Designing a minibinder against a MobB domain protein

The surface the binder covers is formed by a few strands, a neighbouring helix and nearby loops of the target, a molybdopterin-guanine dinucleotide biosynthesis protein B (MobB) domain-containing protein from Methanocorpusculaceae. Every structure and outcome here is computed, and nothing has been measured.

Target sequence: MRVINIIGHSNSGKTTLVTKLVPLLANVGTVCTIKHMGHHIWELPPGKDTTVHFEAGASCGAGIDAEKTVLTLRGTDVYLVLDFYAWMGYEYAVVEGFKEEGFSCAVLGDLAADNCILTDPTVEELFAARDMFDEYVPKR

Starting binder: SKFTEEEREEAYIEVVRKLVDVARAHERYVAAVKANGGEETEEVKEAEKAFIKALEEFIEAYALYKSN

Folding the sequences together gives this model.
């Protein structure tokens, strides 16, 4: 699984770039995504029973509708999610943020990064370089 | 009681396996719903039961891993 890490300061255009990249990758392989929400507590959809269950102290909850399932897990572990994606056999994982994890990355703006593949790429440049990013080896 | 390093590693692997089982059972459930035109047939009910069971097993595995 190729991990395509996109990093930059807040409002540097990371989400816009991810939104443009995912459809291009989906035409050539299977794609999954992760976003670092930073130091903010991500607000779950208000007024939903799964949000109420999580706030009551549930270790894990699930919301199920006719089209989708959302799992809410208590805890923070990007590597559990990446291991799960790799075991599913997904070909590309687009990771927005997690700048301190040392993934090979595309950088938007002046953020310093040790494993920078591209700086301020267009979506076309990023897509063309998709296989230059490091392969993920599951931690187990 | 706390896990040894080997028991923790086995519990982690089990969490990942059960999560894969959930994802695959969900795909089969969604496929069954589409194949039956949204009707609650026996095929759809059996696929739903399998998906809920996979979800329960994952929740148990995750709770065990997080508590030890």
């Amino acid at each position: 699984m190729r991990v395509i890490n996109i990093i930059g300061h807040s409002n540097s255009g990371k989400t816009t770039l991810v939104t443009k990249l995912v459809p291009l990758l989906a035409n050539v392989g299977t794609v999954c995504t992760i976003k670092h929400m930073g130091h903010h507590i991500w607000e779950l959809p208000p007024g939903k029973d799964t949000t109420v269950h999580f706030e009551a102290g549930a270790s894990c909850g699930a919301g199920i509708d006719a089209e989708k399932t959302v799992l809410t897990l208590r805890g923070t572990d990007v590597y559990l999610v990446l291991d799960f994606y790799a075991w599913m056999g997904y070909e590309y994982a687009v990771v927005e943020g997690f700048k301190e994890e040392g993934f090979s990355c595309a950088v938007l703006g002046d953020l310093a990064a040790d494993n920078c593949i591209l700086t301020d790429p267009t979506v076309e440049e990023l897509f063309a370089a998709r296989d230059m990013f490091d392969e993920y080896v599951p931690k187990r | 009681s706390k896990f040894t390093e080997e028991e923790r590693e086995e519990a982690y692997i089990e969490v990942v396996r059960k999560l894969v089982d959930v994802a695959r059972a969900h795909e089969r459930y969604v496929a069954a719903v589409k194949a039956n035109g949204g009707e609650e047939t026996e095929e759809v009910k059996e696929a739903e039961k399998a998906f809920i069971k996979a979800l329960e097993e994952f929740i148990e595995a995750y709770a065990l891993y997080k508590s030890n």

The 68-residue binder has two helices, and each design modifies the running best. Residues belong to the binder unless identified as the target's.

1. How is predicted binding affected by V15M + A23L + F51L? Positions 15 and 23 lie in helix 1 and position 51 in helix 2, with no known partners because the starting binder cannot be placed reliably. Prediction: negatively. This design also lacks a dependable pose, so contacts offer no explanation, and the start remains the running best.

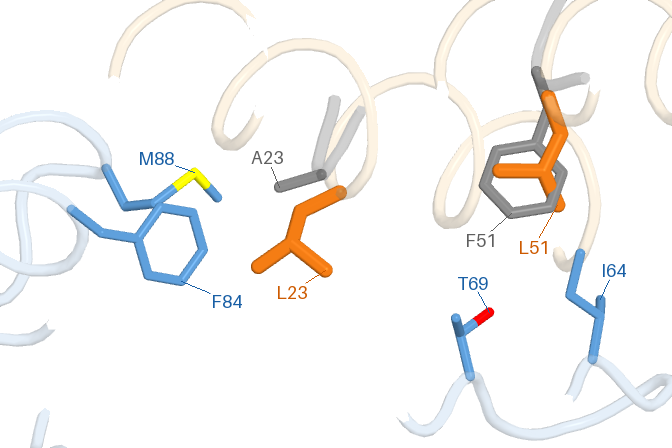
A23L and F51L near the target's I64, T69, F84 and M88, with old side chains gray, new ones orange and target residues blue. In every panel, a dashed line is a polar contact in that particular model; a bond that most other predictions lack is treated as absent in the text.

2. How does I13Y + H26Q compare with the running best in predicted affinity? Neither old residue, both in helix 1, has an established partner. Prediction: it outperforms the reference and becomes the running best. A credible pose appears, with Y13 lying against the target's K139 and R140 and hydrogen bonding to the latter's backbone. Q26 bonds to the backbone of the target's E67. Anchoring helix 1 at separate points may settle its position.

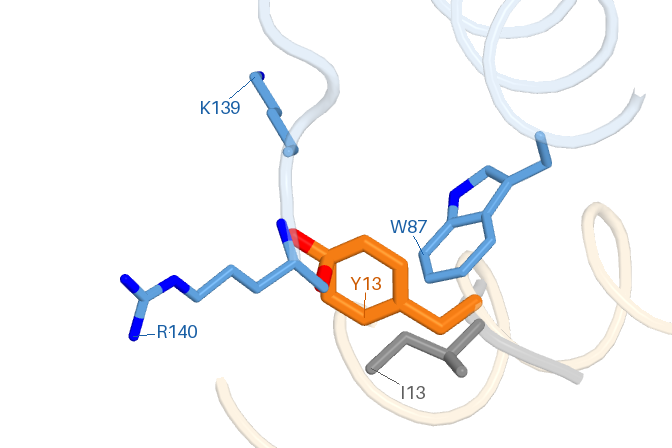
I13Y beside the target's W87, K139 and R140.

3. What happens to modelled affinity with Y29Q + V30I + I52Q + F58W? Y29 has no lasting partner, V30 grazes the target's A66 and E67, I52 grazes its I64, and F58 in helix 2 rests on its C60 and L73. Prediction: affinity falls, and the pose becomes uncertain. Tryptophan may be too bulky against the strands, though any of the replacements could contribute.

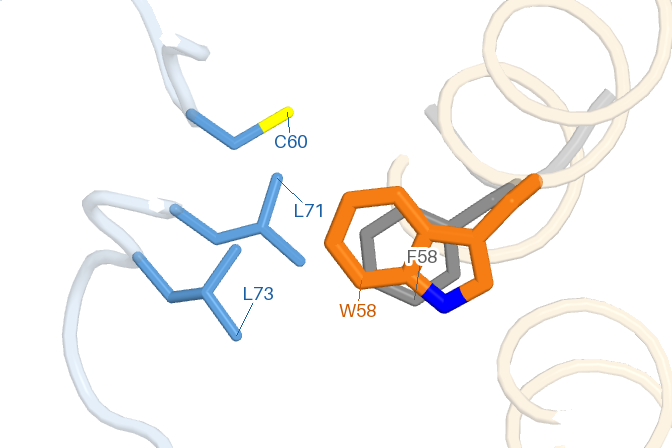
F58W beside the target's C60, L71 and L73.

4. Could Y13W + V20M strengthen predicted binding? Y13 holds the target's K139 and R140, while V20 nestles against its helix at F84, W87 and M88. Prediction: no, it likely weakens binding greatly. No reliable pose survives. Tryptophan lacks tyrosine's hydroxyl, and methionine may overfill a site suited to valine.

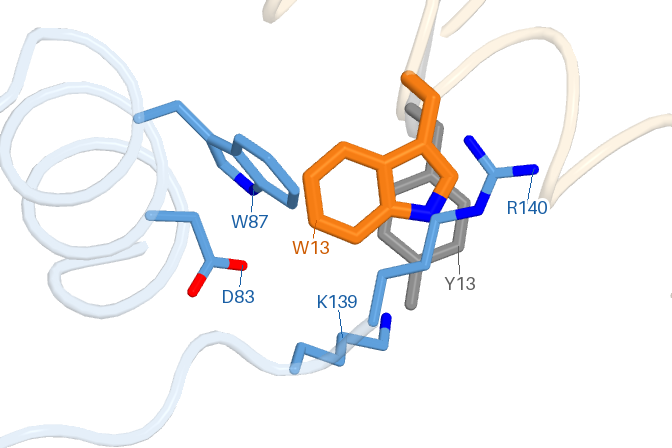
Y13W with the target's D83, W87, K139 and R140.

5. How is predicted binding affected by Y13F + V20L + R24Y + F58W? Y13 meets the target's tail, V20 its helix, R24 its M88, and F58 its C60 and L73. Prediction: very negatively. The binder again has no dependable placement. Losing the hydroxyl at 13 and enlarging 20 recur as suspects, but neither is isolated.

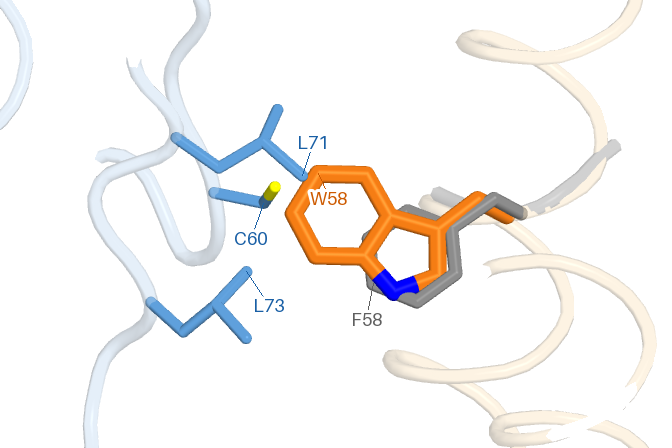
F58W overlaid on the earlier design's pose, near the target's C60, L71 and L73.

6. How does Y29F + F58L + Y62L + K66Q compare in predicted affinity? Y29 has no steady partner. F58 and Y62 share the target's L73, F58 also meets its C60, Y62 bonds to its R74 backbone, and K66 brushes its R74 and G75. Prediction: it surpasses the running best and takes its place. F29 grazes the target's D65, L58 grazes its L71 and L62 keeps its L73, although Y13 leaves its K139. Q66 now supplies the bond to the target's R74 backbone. Smaller side chains may seat helix 2 more comfortably, and glutamine avoids a positive charge beside arginine.

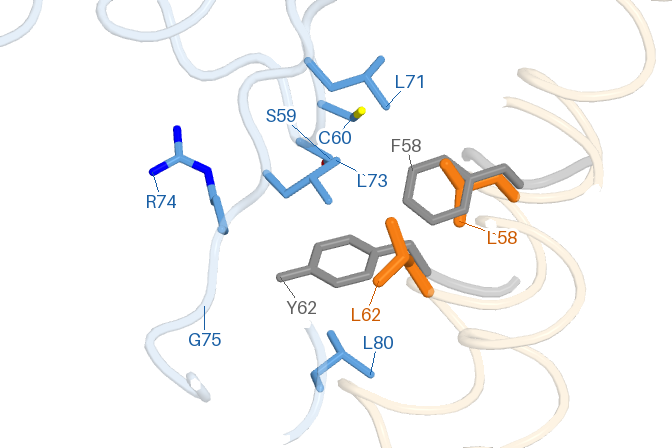
Y62L and F58L with the target's C60, L71, L73 and R74.

7. What happens to modelled affinity with V16I + A23R + R24H + L58M? V16 contacts the target's D83 and W87, A23 its F84 and M88, R24 its M88, and L58, lightly, its L71. Prediction: affinity falls sharply, leaving no trustworthy pose. Forcing a long, charged arginine into alanine's hydrophobic niche is a plausible cause.

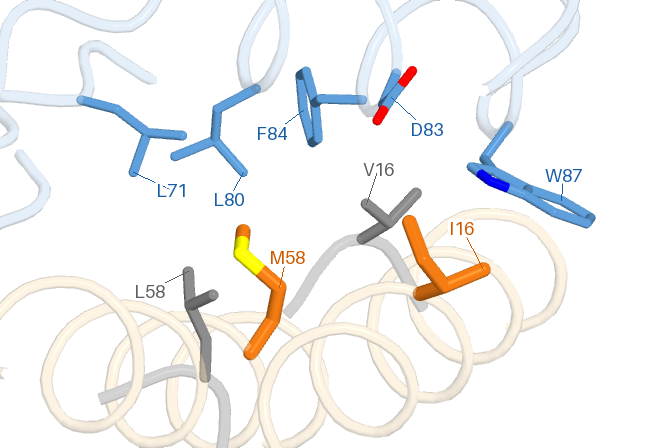
V16I and L58M near the target's L71, D83, F84 and W87.

8. Could E10D + E56Q strengthen predicted binding? E10 forms a salt bridge with the target's R140, and E56 has no regular partner. Prediction: yes, it likely boosts binding, and both replacements are kept. D10 preserves the bridge and Q56 stays free. Elsewhere, E9 gains a salt bridge to the target's K139 and L19 reaches its L80. The shorter acid may let the binder meet the basic tail more favorably.

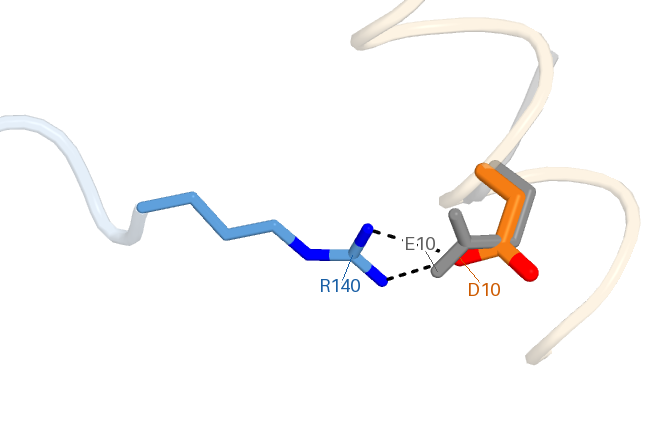
E10D beside the target's R140.

9. How is predicted binding affected by E27R + I59S + A63D? E27 skims the target's M88, I59 rests on its C60, and A63 makes no consistent contact. Prediction: positively, giving a new running best. R27 hydrogen bonds to the target's Y90 and D63 to its S59. The binder's S59 only brushes the target's C60, while L55 gains its A62. Polar bonds at the rim may outweigh the reduced packing at 59.

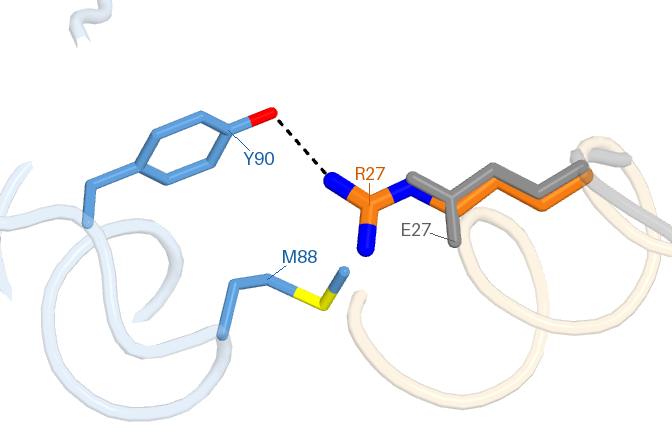
E27R with the target's M88 and Y90.

10. How does V22R + V30Y compare in predicted affinity? V22 lightly touches the target's L71, and V30 its E67. Prediction: it falls far short of the running best and has no credible pose. Both replacements add considerable bulk, so light contact may not mean spare room.

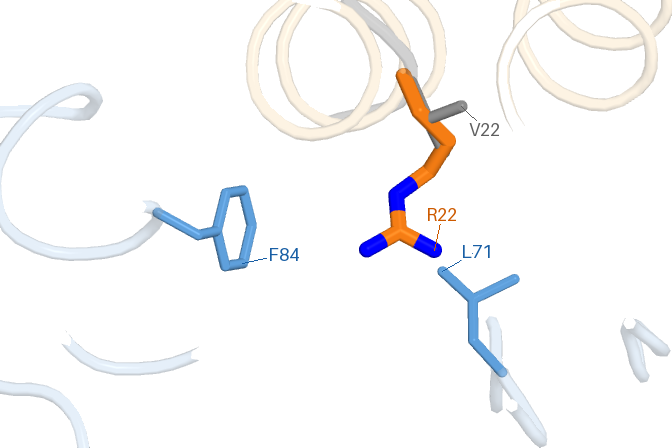
V22R superimposed on the earlier design's pose, near the target's L71 and F84.

11. What happens to modelled affinity with D10G + R17M + L58A? D10 pairs with the target's R140, R17 lies on its W87, and L58 meets its C60. Prediction: affinity drops steeply. M17 retains its partner, but G10 and A58 lose theirs, and E9 lets go of the target's K139. Lost charge pairing and packing probably both matter, and glycine may also loosen the helix.

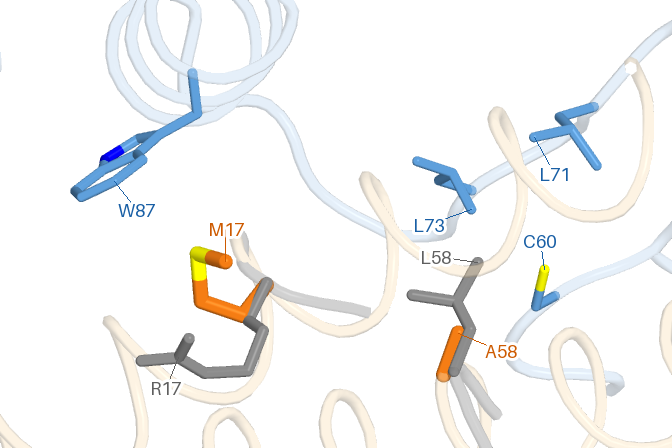
R17M and L58A with the target's C60, L71, L73 and W87.

12. Could Y12R + Q26T + L62F + Q66W strengthen predicted binding? Y12 packs against the target's L80 and D83, hydrogen bonding to D83 and the backbone of Y79 and L80. Q26 skims the target's E67 to T69, L62 rests on its L73, and Q66 bonds to its R74 backbone. Prediction: no, it likely reduces binding greatly. R12 forms a salt bridge with the target's D83, T26 bonds to its T69, and F62 and W66 pack around its R74. These gains apparently cannot offset losing the tyrosine ring, Q66's bond and E9's hold on the tail.

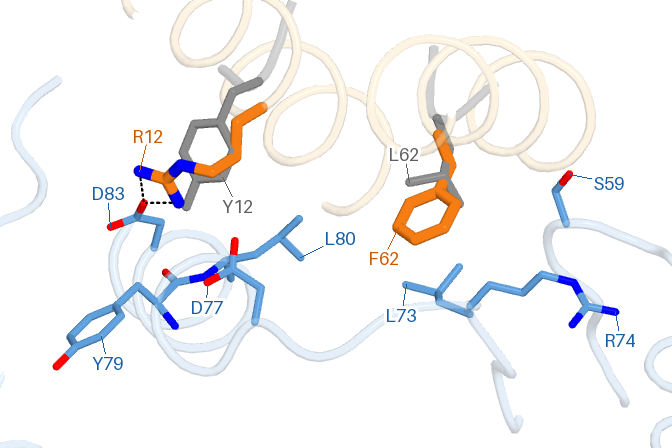
Y12R and L62F with the target's L73, R74, Y79, L80 and D83.

13. How is predicted binding affected by L19Y + R24V + F51H + L62F? L19 sits on the target's L80 and F84, R24 grazes its W87 and M88, F51 covers its I64 and T69, and L62 meets its L73. Prediction: very negatively, with no dependable pose. A large, partly polar tyrosine may fit the hydrophobic centre poorly.

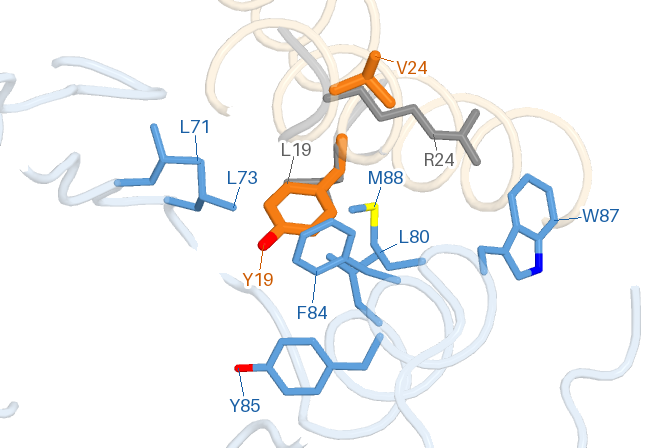
L19Y and R24V laid over the earlier design's pose, near the target's L80, F84, W87 and M88.

14. How does L19M + L62I + Q66W compare in predicted affinity? L19 contacts the target's L80 and F84, L62 its L73, and Q66 its R74 backbone. Prediction: it falls short of the running best. M19 keeps its partners and adds the target's L73, which I62 also retains. W66 merely leans on the target's G75, so the missing hydrogen bond may be the cost.

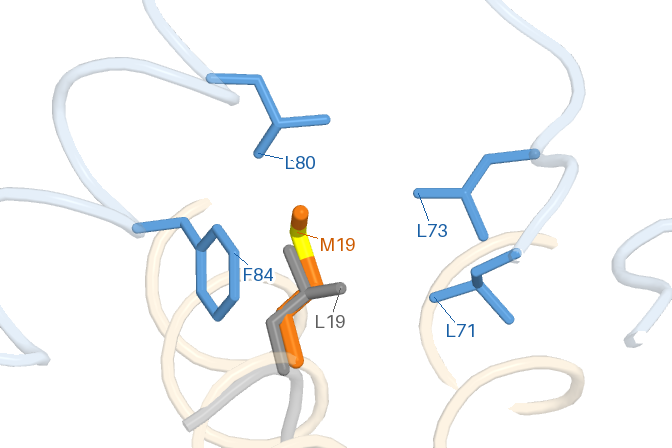
L19M among the target's L71, L73, L80 and F84.

15. What happens to modelled affinity with Y13Q + V16F? Y13 now lies against the target's W87 and R140, and V16 against its D83 and W87. Prediction: affinity falls heavily, and the pose becomes unreliable. Glutamine gives up an aromatic face, while phenylalanine may crowd the target's helix.

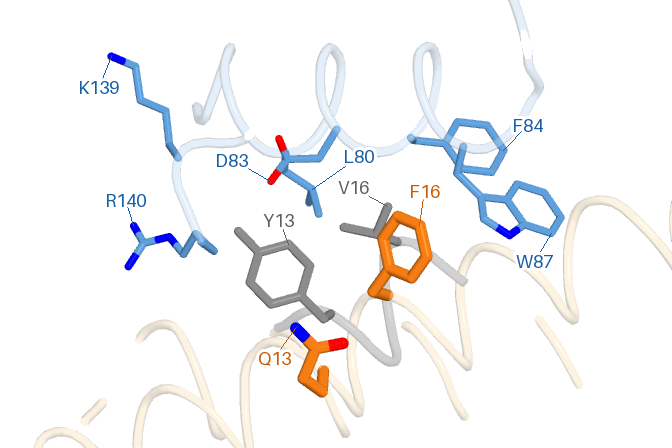
V16F and Y13Q with the target's D83, W87 and R140.

16. Could V15H + L58Y strengthen predicted binding? V15 rests on the target's L80, and L58 on its C60. Prediction: no, it likely weakens binding substantially. Y58 adds the target's L73, but H15 scarcely reaches its L80. L19 loses that residue too, and Y12 loses its backbone bonds, suggesting that helix 1 is nudged out of place.

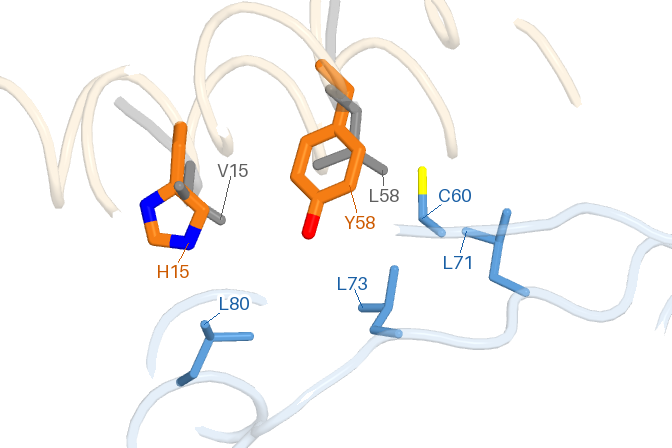
L58Y and V15H near the target's C60, L73 and L80.

17. How is predicted binding affected by Y13K + R24Y? Y13 contacts the target's W87 and R140, and R24 brushes its W87 and M88. Prediction: very negatively. Y24 settles on the target's M88, but K13 only grazes its R140, and the salt bridges from E9 to its K139 and D10 to its R140 vanish. Lysine probably repels the basic tail.

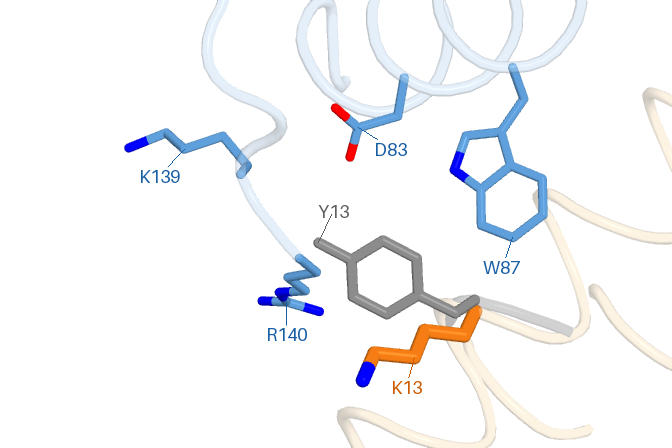
Y13K beside the target's W87, K139 and R140.

18. How does R17Q + V30S + F51S + L55V compare in predicted affinity? R17 lies on the target's W87, V30 grazes its E67, F51 covers its I64 and T69, and L55 meets its A62. Prediction: it outperforms the running best and replaces it. Q17 keeps its partner, S30 bonds to the target's A66 backbone, S51 retains its I64, and V55 adds its L71. V22 reaches the target's T69 and Q26 bonds to its D65 backbone, though R27 loses its bond to the target's Y90. Smaller side chains may allow a closer approach to the strands.

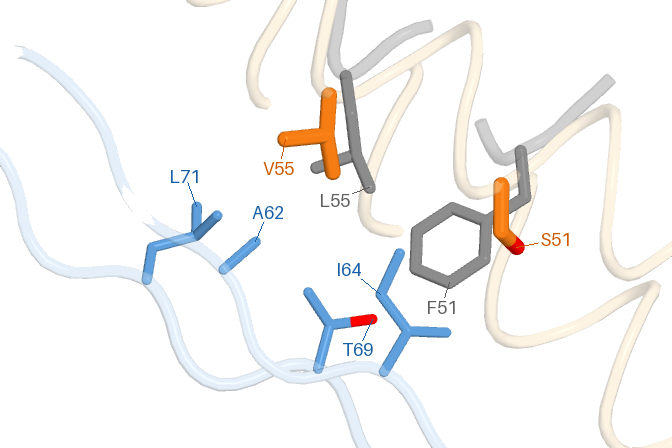
L55V and F51S with the target's A62, I64, T69 and L71.

19. What happens to modelled affinity with Y12H + V33S? Y12 packs and hydrogen bonds around the target's Y79, L80 and D83, while V33 rests on its A66. Prediction: affinity falls sharply. H12 still packs but makes no hydrogen bonds, perhaps because it is too short. S33 hardly reaches the target's A66, and E9 loses its salt bridge to the target's R140.

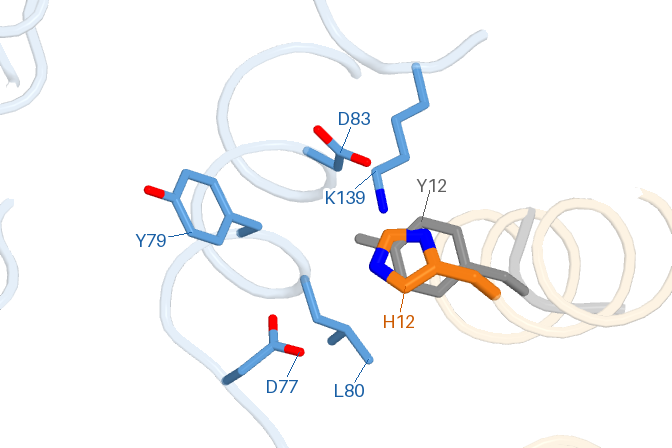
Y12H near the target's Y79, L80 and D83.

Design 18 is the best overall, carrying the replacements from designs 2, 6, 8, 9 and 18. Its predicted binding is far better than the start's, and its interface is modelled with confidence.

Final binder: SKFTEEEREDAYYEVVQKLVDVARAQRRFSAAVKANGGEETEEVKEAEKASIKAVQELSEALDLYQSN

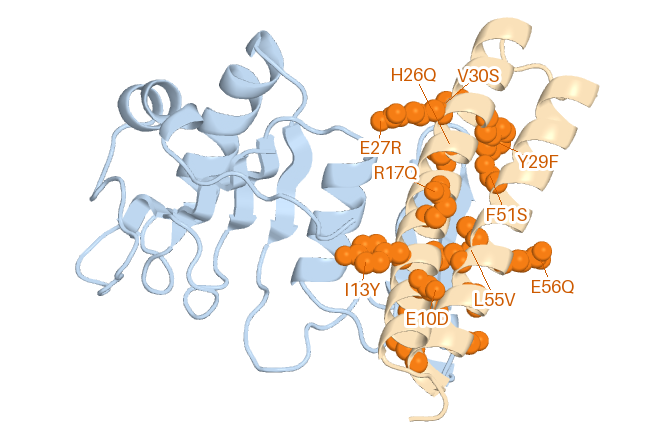
The whole final complex, with the target pale blue, the binder pale orange and side chains that differ from the start as orange spheres.

What does this target want from a binder? Replacements always come in groups, so preferences at single positions remain inferences. The predictions favor acids at binder positions 9 and 10, facing the target's K139 and R140, and tyrosines at 12 and 13, one hydrogen bonding to the target's helix and the other packing against its W87 and R140. They favor compact hydrophobic residues at 15, 16, 19, 20 and 23 along the target's L80, F84, W87 and M88.

Over the strands, the predictions favor valine at binder positions 22 and 55, leucine at 58 and 62, and small serines at 51 and 59. At the loops, Q26, S30 and Q66 bond to the target's backbone, while F29 and V33 cover its A66. The predictions argue against replacing either tyrosine, placing positive charge at 13, adding bulk at 16, 20, 22, 23 or 30, and trading the backbone bond at 66 for a larger ring.